We begin with an 82-residue minibinder of three helices, set against our target, a DUF2000 domain-containing protein from Cyanophyceae.

Here is the target: MYTNNESKFVAVLNPKIETPKLMNALGHIAAGLVAKADNLDEMKFLRYKFKADWSAPTALSFYPFIILKAKNSHQLKTLHQAANEKGILHNVFTDSMLAHSAIDQMEQTKITNPEDLTYFGVVLFGNSEQLATLTRKFSLFNV

And here is the starting design: SPVLDRLERTNAEAERTYREHREDGSEESERALAIAGQRLTDATDAASDAGLLTDEQVEDHNDLQQELVAHAPPYAGLQPEN

Computed backbone of the complex, before any changes:
Amino acid sequence: MYTNNESKFVAVLNPKIETPKLMNALGHIAAGLVAKADNLDEMKFLRYKFKADWSAPTALSFYPFIILKAKNSHQLKTLHQAANEKGILHNVFTDSMLAHSAIDQMEQTKITNPEDLTYFGVVLFGNSEQLATLTRKFSLFNV
Amino acid sequence: SPVLDRLERTNAEAERTYREHREDGSEESERALAIAGQRLTDATDAASDAGLLTDEQVEDHNDLQQELVAHAPPYAGLQPEN
């Protein structure tokens, strides 16, 4: 039986980037998204207890996590800008974040013009209908 | 247009398999839905890349694609009581 989800996570990835790099980026974007959220209760993380006493519970959000693809980095830049304009919780990963060290990454991210960044992905969380207005133009990520 | 004919067929198949999986939730209907969703996505991409769709048409097909995965593995939200 299906239920309507009032909220969702949506990732939009750059399919021109190699899959292992996208998987790494997606992990960082999602973890960072959760870390910077003001109210984790809105994400409805649930704890699943295993039968085995030796295992700690695992946690998953109640809400779906949908993975889409853009045609190119420019569409992801546009999405990033739109999410900022609408105040939608989001997180991003760009090529400047692959520099040799964390200090280099922060400096490169700070000084690089947006049009010179290559976006790997954007993850958003929020109201399903509000997110749809931003993400309807992207098809499902496929391999 | 063969590209638009393919899109029409895959969209109809995706809608049909979605209804069936919504009704029974079986492993077989889940697999059928996953296949139909992949075919619809490929057909939508092909038609869009060929310049045959308006932005609204692309969005309508993407809406269906996203609805399919919101309620089916692997993208479905978890139902902790069920």
């Amino acid at each position: 039986m299906y239920t309507n989800n009032e909220s969702k996570f949506v990732a939009v990835l750059n399919p021109k980037i190699e899959t292992p790099k996208l998987m790494n980026a997606l992990g960082h974007i999602a973890a960072g998204l959760v870390a910077k959220a003001d109210n984790l209760d809105e994400m409805k993380f649930l704890r699943y207890k295993f039968k085995a006493d030796w295992s700690a519970p695992t946690a998953l959000s109640f809400y779906p996590f949908i993975i889409l693809k853009a045609k190119n980095s420019h569409q992801l830049k546009t999405l990033h800008q739109a999410a900022n304009e609408k105040g939608i919780l989001h997180n991003v990963f760009t090529d400047s974040m692959l520099a040799h060290s964390a200090i280099d990454q922060m400096e490169q991210t700070k000084i690089t013009n947006p049009e010179d960044l290559t976006y790997f992905g954007v993850v958003l969380f929020g109201n399903s209908e509000q997110l749809a207005t931003l993400t309807r133009k992207f098809s499902l990520f496929n391999v | 247009s063969p590209v638009l004919d393919r899109l029409e067929r895959t969209n109809a198949e995706a809608e049909r398999t979605y209804r069936e999986h919504r009704e029974d939730g079986s492993e077989e209907s889940e697999r059928a839905l996953a296949i139909a969703g992949q075919r619809l996505t490929d057909a939508t991409d092909a038609a869009s890349d060929a310049g045959l769709l308006t932005d609204e048409q692309v969005e309508d097909h993407n809406d269906l694609q996203q609805e399919l995965v919101a309620h089916a593995p692997p993208y479905a939200g978890l139902q902790p009581e069920n």

The binder's third helix lies along target residues Thr135 to Leu140, and its second reaches target Lys69, Ser139 and Asn142. Its first helix rests against target Tyr2, and its tail against target Phe62. Every structure and effect we discuss comes from a computer prediction of the interface, not from measurement. Each mutant is built on, and compared with, the best so far, which we call the working design.

## Mutant 1: positions 49 and 59

First come p.Asp49Leu and p.Glu59Asp. Binder Asp49 grazes target Lys71, while binder Glu59 lies against target Arg136 and Lys137, forming a salt bridge with the arginine. Given these replacements, the model would expect greatly diminished binding. It cannot place the mutant reliably. A shorter acid may struggle to reach the arginine, but either change could be responsible.

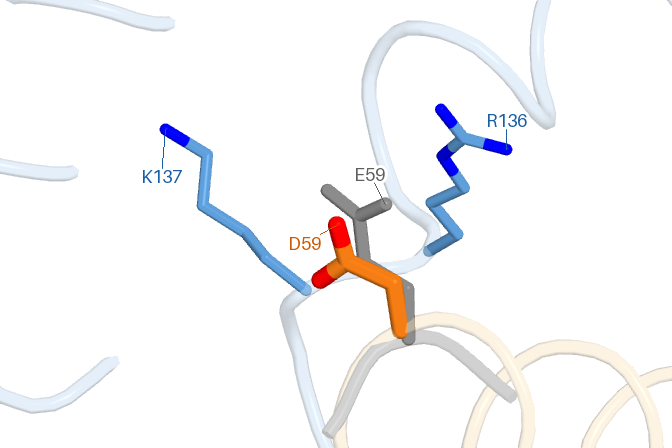
Here is p.Glu59Asp beside target Arg136 and Lys137, with the old side chain gray, the new one orange and target residues blue. Only one of the repeated predictions is pictured each time, with dashes for its possible hydrogen bonds; some don't hold up in repeat predictions, and the text doesn't count them.

## Mutant 2: position 78

Next is p.Leu78Glu. This tail leucine touches target Tyr48 and Leu60 and shares a backbone hydrogen bond with target Phe62. It would seem that the replacement leaves predicted affinity higher, so we keep it. The glutamate finds no lasting partner, and although binder Pro73 now meets target Tyr2, the contacts do not readily explain the gain.

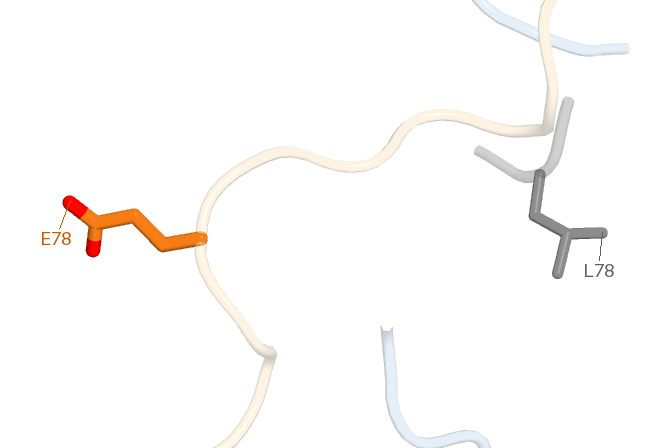
We see p.Leu78Glu, with the old binder superimposed on the new pose.

## Mutant 3: position 45

With p.Asp45Lys we change a second-helix aspartate that pairs with target Lys69 and hydrogen-bonds to target Ser139. This mutant, set against the working design, is predicted to be a weaker binder. Both contacts go, the binder repositions, and its Gln65 loses a bond to the backbone of target Leu140. Swapping attraction for like charges is a plausible cause.

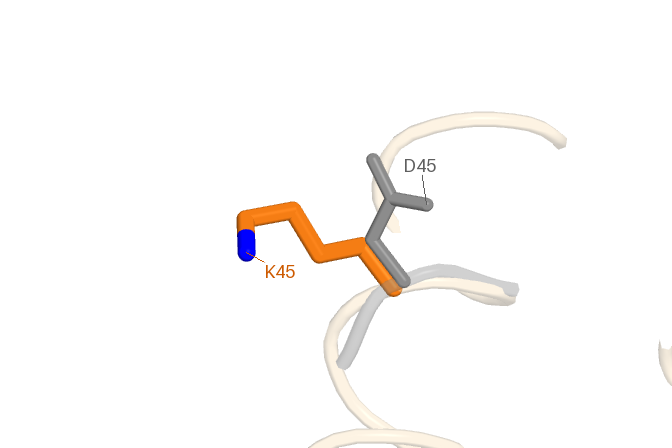
This is p.Asp45Lys, with the old binder overlaid on the new pose.

## Mutant 4: positions 22, 72 and 73

Now take p.Arg22Tyr, p.Ala72Met and p.Pro73Tyr together. Of the three, only the loop proline currently engages the target, at Tyr2 and Thr3. Think of this set as a downgrade to predicted binding. No dependable arrangement emerges. Added bulk may interfere, though we cannot say where.

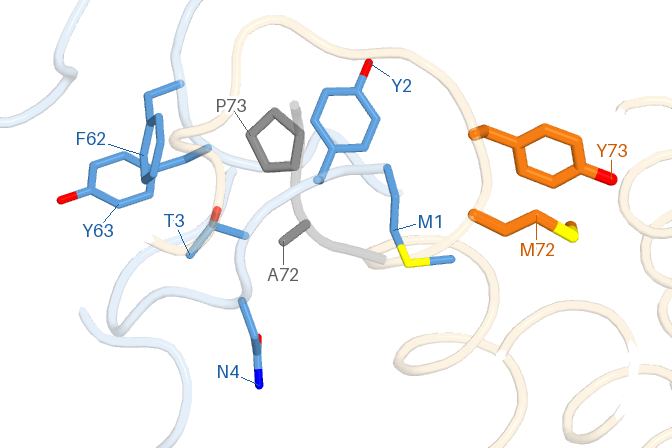
We see p.Pro73Tyr and p.Ala72Met laid onto the earlier pose, near target Met1, Tyr2, Thr3 and Phe62.

## Mutant 5: position 75

The replacement p.Tyr75Leu changes a tail residue with no regular partner on the target. It seems that this mutant, as modelled, binds far less strongly than the working design. Its placement becomes uncertain. Perhaps the aromatic ring helps organize the tail, but the contacts give no explanation.

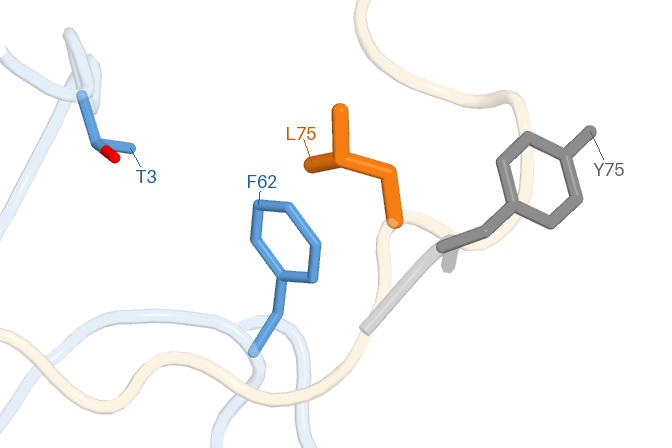
Here p.Tyr75Leu appears with target Thr3 and Phe62.

## Mutant 6: position 73

Consider p.Pro73Gly, which removes the ring resting against target Tyr2 and Thr3. For this mutant, predicted affinity stays about level, and the working design is unchanged. The binder settles differently, with the glycine holding nothing on the target, so the proline's contacts appear dispensable.

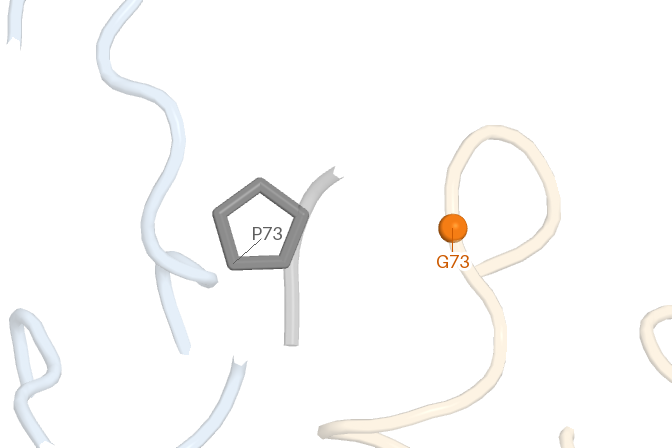
This view shows p.Pro73Gly, with the old binder fitted onto the new pose.

## Mutant 7: position 74

Next door, p.Pro74Ala changes a proline that only brushes target Met1, Thr3 and Phe62. Given this replacement, the model would expect diminished binding. The alanine makes no lasting contact, and binder Pro73 leaves target Tyr2. Proline restricts the backbone, so it may help shape the loop here.

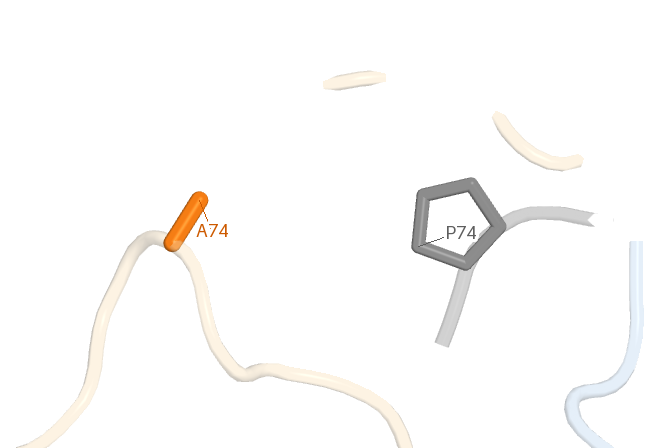
We see p.Pro74Ala, with the old binder placed over the new pose.

## Mutant 8: position 38

On the second helix, p.Gln38Tyr replaces a glutamine that has no consistent hold on the target. It would seem that this leaves computed affinity higher, and the tyrosine joins the working design. It lies against target Leu140, the binder adjusts its seating, and binder Asp45 gains a hydrogen bond to target Asn142. Covering a nonpolar leucine with an aromatic ring probably supplies the benefit.

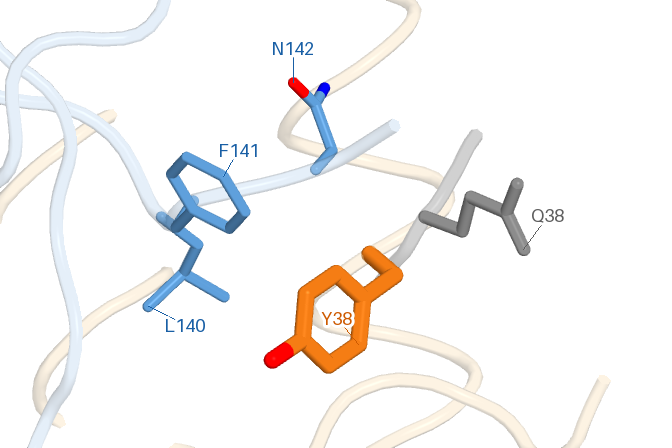
Here is p.Gln38Tyr with target Leu140, Phe141 and Asn142.

## Mutant 9: positions 42, 69 and 70

This mutant combines p.Asp42Gln, p.Val69Trp and p.Ala70Trp. The aspartate hydrogen-bonds to target Asn142. On the third helix, the valine nestles against target Ile66 and Leu140, while the alanine touches target Pro64 and bonds through its backbone to target Asn5. Set against the working design, the mutant is a much weaker binder in the prediction. It has no trustworthy placement. Two tryptophans could crowd the interface, though losing the acid may also matter.

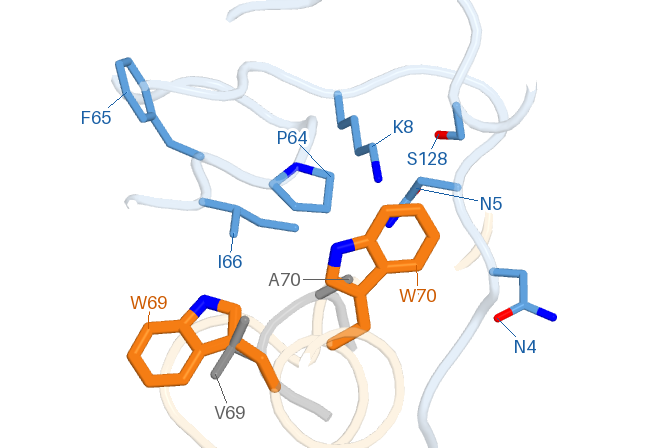
We see p.Ala70Trp and p.Val69Trp among target residues including Asn5, Pro64 and Ile66.

## Mutant 10: positions 6 and 30

Now come p.Arg6Glu in the first helix and p.Glu30Gln in the second, at sites that do not engage the target. Think of the pair as an upgrade to predicted binding, with both carried forward. Neither new residue engages the target either. An effect on charge distribution or helix stability is conceivable, but the contacts cannot tell us.

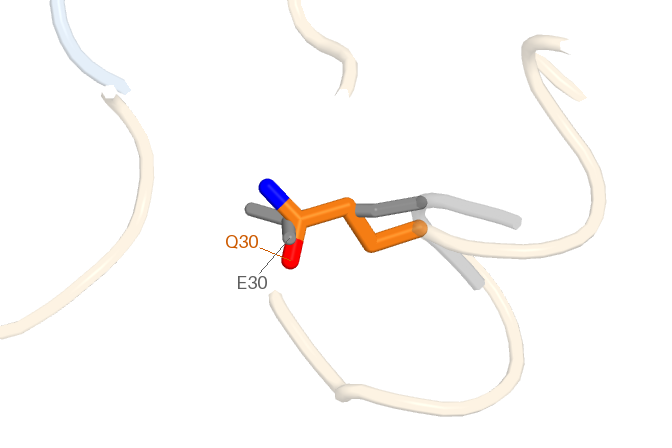
This is p.Glu30Gln, with no target residue near enough to draw.

## Mutant 11: positions 13, 21 and 73

Here p.Glu13Ala and p.His21Arg, in the first helix, accompany p.Pro73Gly. None of these sites now keeps contact with the target. It seems that this mutant binds more strongly than the working design in the prediction, so all three stay. The new residues remain unengaged, but binder Tyr38 and Gln79 reach target Asn142, and binder Gln66 adds a hydrogen bond to target Thr135. Meanwhile binder Asp45 and Ala70 release target Asn142 and Pro64, respectively. The benefit looks indirect, and no single replacement can claim it.

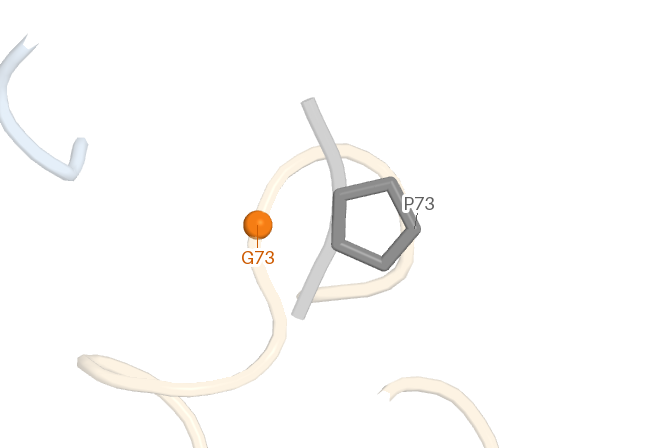
We see p.Pro73Gly, with no target residue in drawing range.

## Mutant 12: positions 59, 60 and 79

Take p.Glu59Phe, p.Asp60Asn and p.Gln79Ala. Both third-helix acids form salt bridges with target Arg136, and the tail glutamine touches target Asn142. For this mutant, predicted affinity falls. The phenylalanine still lies against target Arg136 and Lys137, and the asparagine hydrogen-bonds to that arginine, but both salt bridges and the tail contact are gone. Lost charge pairing is a likely contributor, though it is not isolated here.

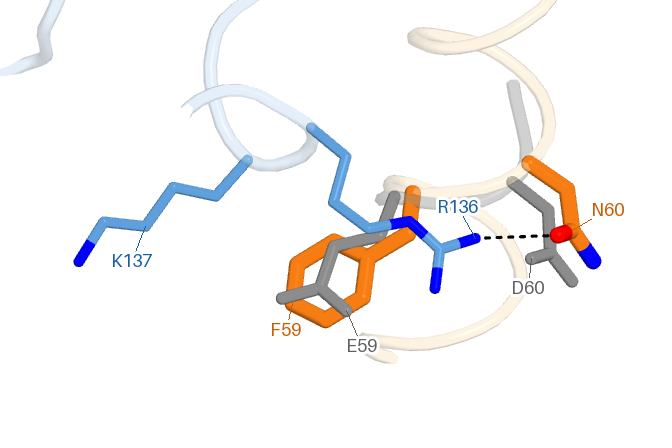
Here are p.Glu59Phe and p.Asp60Asn with target Arg136 and Lys137.

## Mutant 13: positions 62 and 69

Next are p.Asn62Ile and p.Val69Gly. The asparagine hydrogen-bonds to the target backbone at Arg136 and Lys137, and the valine covers target Ile66 and Leu140. Given this pair, the model would expect sharply diminished binding. Isoleucine sits against target Lys137 to Ser139 without those bonds, and glycine scarcely reaches target Ile66. Both the polar and the nonpolar loss could contribute.

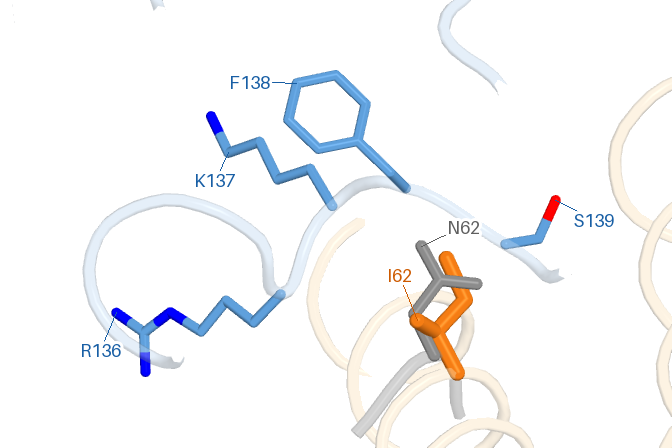
This shows p.Asn62Ile with target Arg136, Lys137, Phe138 and Ser139.

## Mutant 14: position 45

With p.Asp45Pro we return to the partner of target Lys69 and Ser139. It would seem that this leaves modelled affinity lower. Proline keeps neither interaction and may also strain the helix. Since lysine here loses the same contacts, the simplest reading is that the aspartate's own bonds matter.

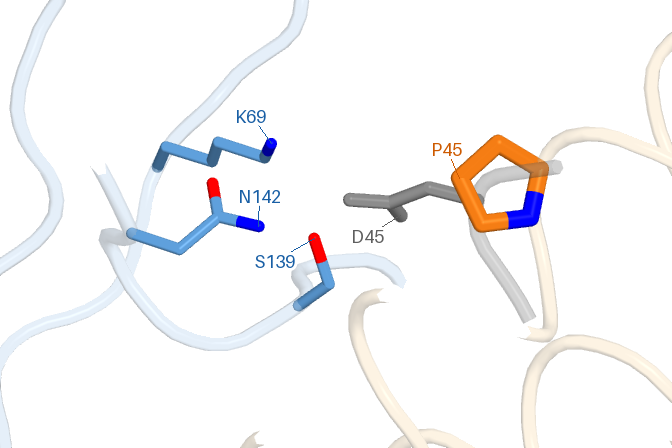
We see p.Asp45Pro with target Lys69, Ser139 and Asn142.

## Mutant 15: positions 38, 63 and 71

Now consider p.Tyr38Gly, p.Asp63Glu and p.His71Tyr. The tyrosine covers target Leu140 and Asn142, the aspartate pairs with target Arg136, and the histidine skims target Thr3 and Asn5. Set against the working design, this is expected to be a far weaker binder. The model cannot settle on a placement. Losing the ring at binder position 38 is a reasonable suspect, given its earlier benefit, but the other changes may share the blame.

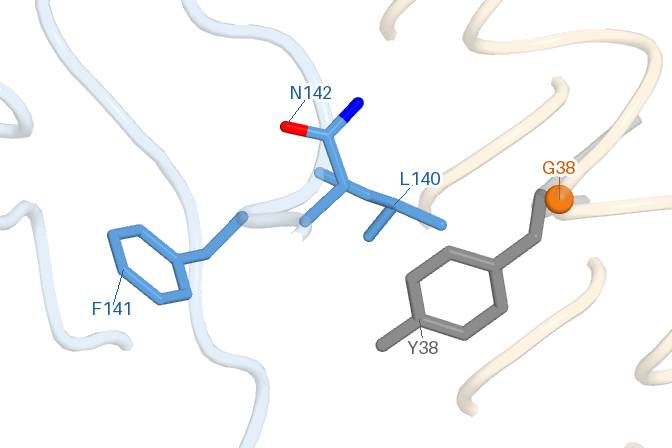
Here is p.Tyr38Gly beside target Leu140, Phe141 and Asn142.

## Mutant 16: position 23

The replacement p.Glu23Ile sits in the loop after the first helix, where the glutamate has no stable target partner. Think of it as roughly neutral for predicted binding, and it is not retained. Isoleucine finds no partner either, which probably explains the indifference.

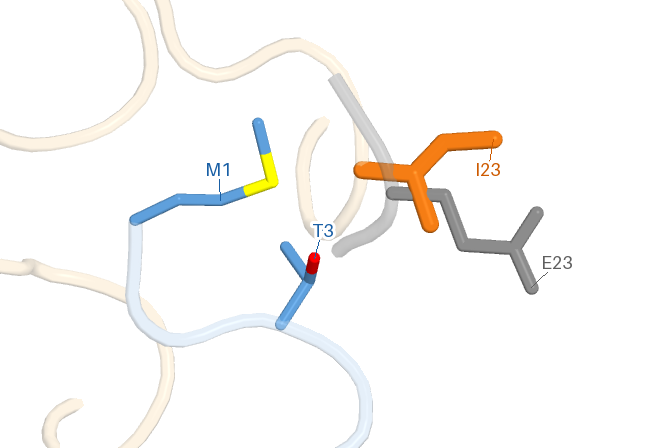
This view shows p.Glu23Ile with target Met1 and Thr3.

## Mutant 17: position 62

With p.Asn62Glu, only the asparagine bonded to the backbone of target Arg136 and Lys137 changes. It seems that this mutant, as computed, binds much less strongly than the working design. Glutamate hydrogen-bonds to target Ser139 instead, while binder Asp45 loses that serine and binder Glu59 loses its salt bridge to target Arg136. Like isoleucine, a charged glutamate side chain cannot donate hydrogen bonds to backbone carbonyls, which suggests that the amide is what counts.

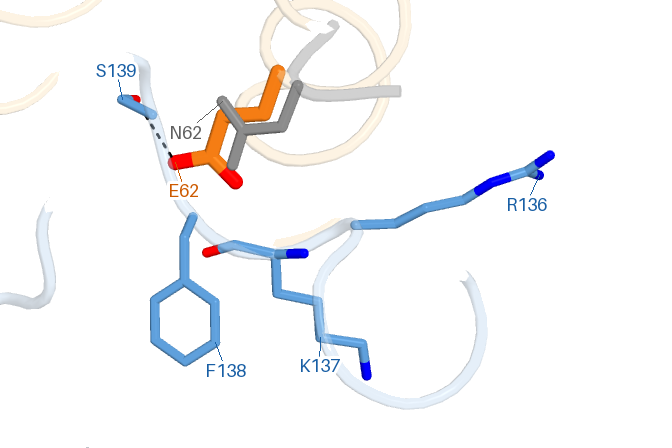
We see p.Asn62Glu with target Arg136, Lys137, Phe138 and Ser139.

## Mutant 18: positions 23 and 65

Here p.Glu23Arg comes with p.Gln65Gly. The loop glutamate is unengaged, whereas the third-helix glutamine lies over target Ser139 and Leu140 and bonds to the leucine's backbone. For this mutant, predicted affinity falls steeply. The arginine picks up no partner, the glycine hardly meets target Leu140, and binder Val69 slips off target Ile66. Losing the glutamine is the likelier cause, though the two changes are not separated.

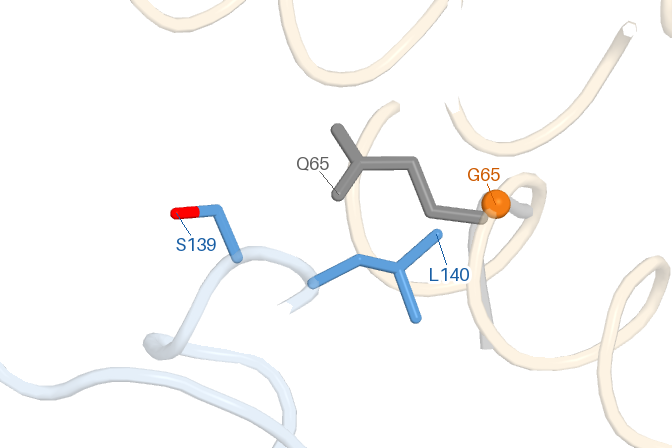
Here is p.Gln65Gly with target Ser139 and Leu140.

## Mutant 19: position 65

In p.Gln65Trp, that same glutamine over target Ser139 and Leu140 becomes an aromatic residue. Given this replacement, the model would expect greatly diminished binding. No reliable complex emerges. Taken with the glycine mutant, this suggests that the site needs both glutamine's size and its hydrogen bonding.

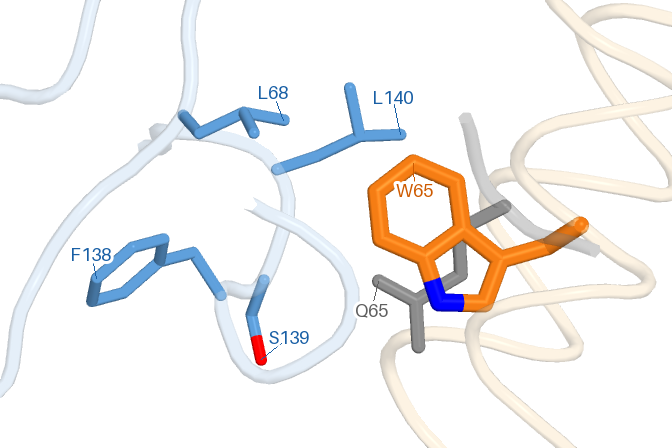
This shows p.Gln65Trp with target Leu68, Phe138, Ser139 and Leu140.

## What the predictions favor

The best design overall is mutant 11, predicted to bind far better than the start and modelled with a confident interface. It carries p.Arg6Glu, p.Glu13Ala, p.His21Arg, p.Glu30Gln, p.Gln38Tyr, p.Pro73Gly and p.Leu78Glu.

Here is its sequence: SPVLDELERTNAAAERTYRERREDGSEESQRALAIAGYRLTDATDAASDAGLLTDEQVEDHNDLQQELVAHAGPYAGEQPEN

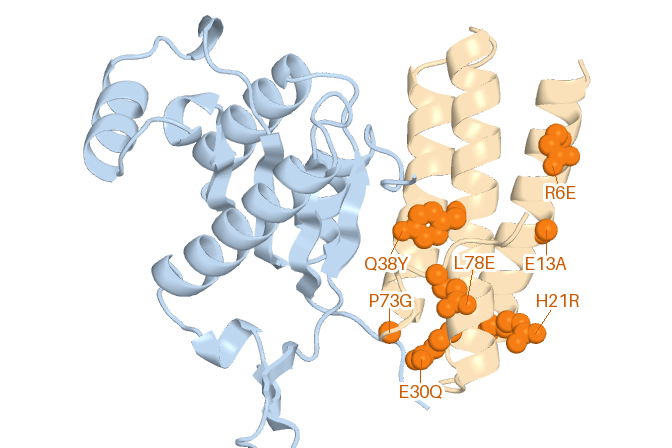
The whole final complex shows the target in pale blue and the binder in pale orange, with side chains that differ from the start as orange spheres.

The predictions favor a binder whose second and third helices hold the target's C-terminal stretch, from Thr135 to Asn142. At the centre, the amides of binder Asn62, Gln65 and Gln66 bond to the target backbone, although Gln66 is never itself replaced. Around them sit acids: binder Glu59, Asp60 and Asp63 face target Arg136, binder Asp45 meets target Lys69 and Ser139, and binder Asp42 meets target Asn142. Nonpolar cover for target Leu140 comes from a compact valine at binder position 69 and an aromatic ring at 38, the only retained replacement that steadily touches the target.

The binder's first helix and position 23 appear to leave room for change. Its tail needs more care, since Pro74 and Tyr75 are favored despite making little contact. Above all, the predictions advise against trading away the central amides, removing the acids that face the target's positive charges, or putting glycine or tryptophan where the third helix fits closely against the target.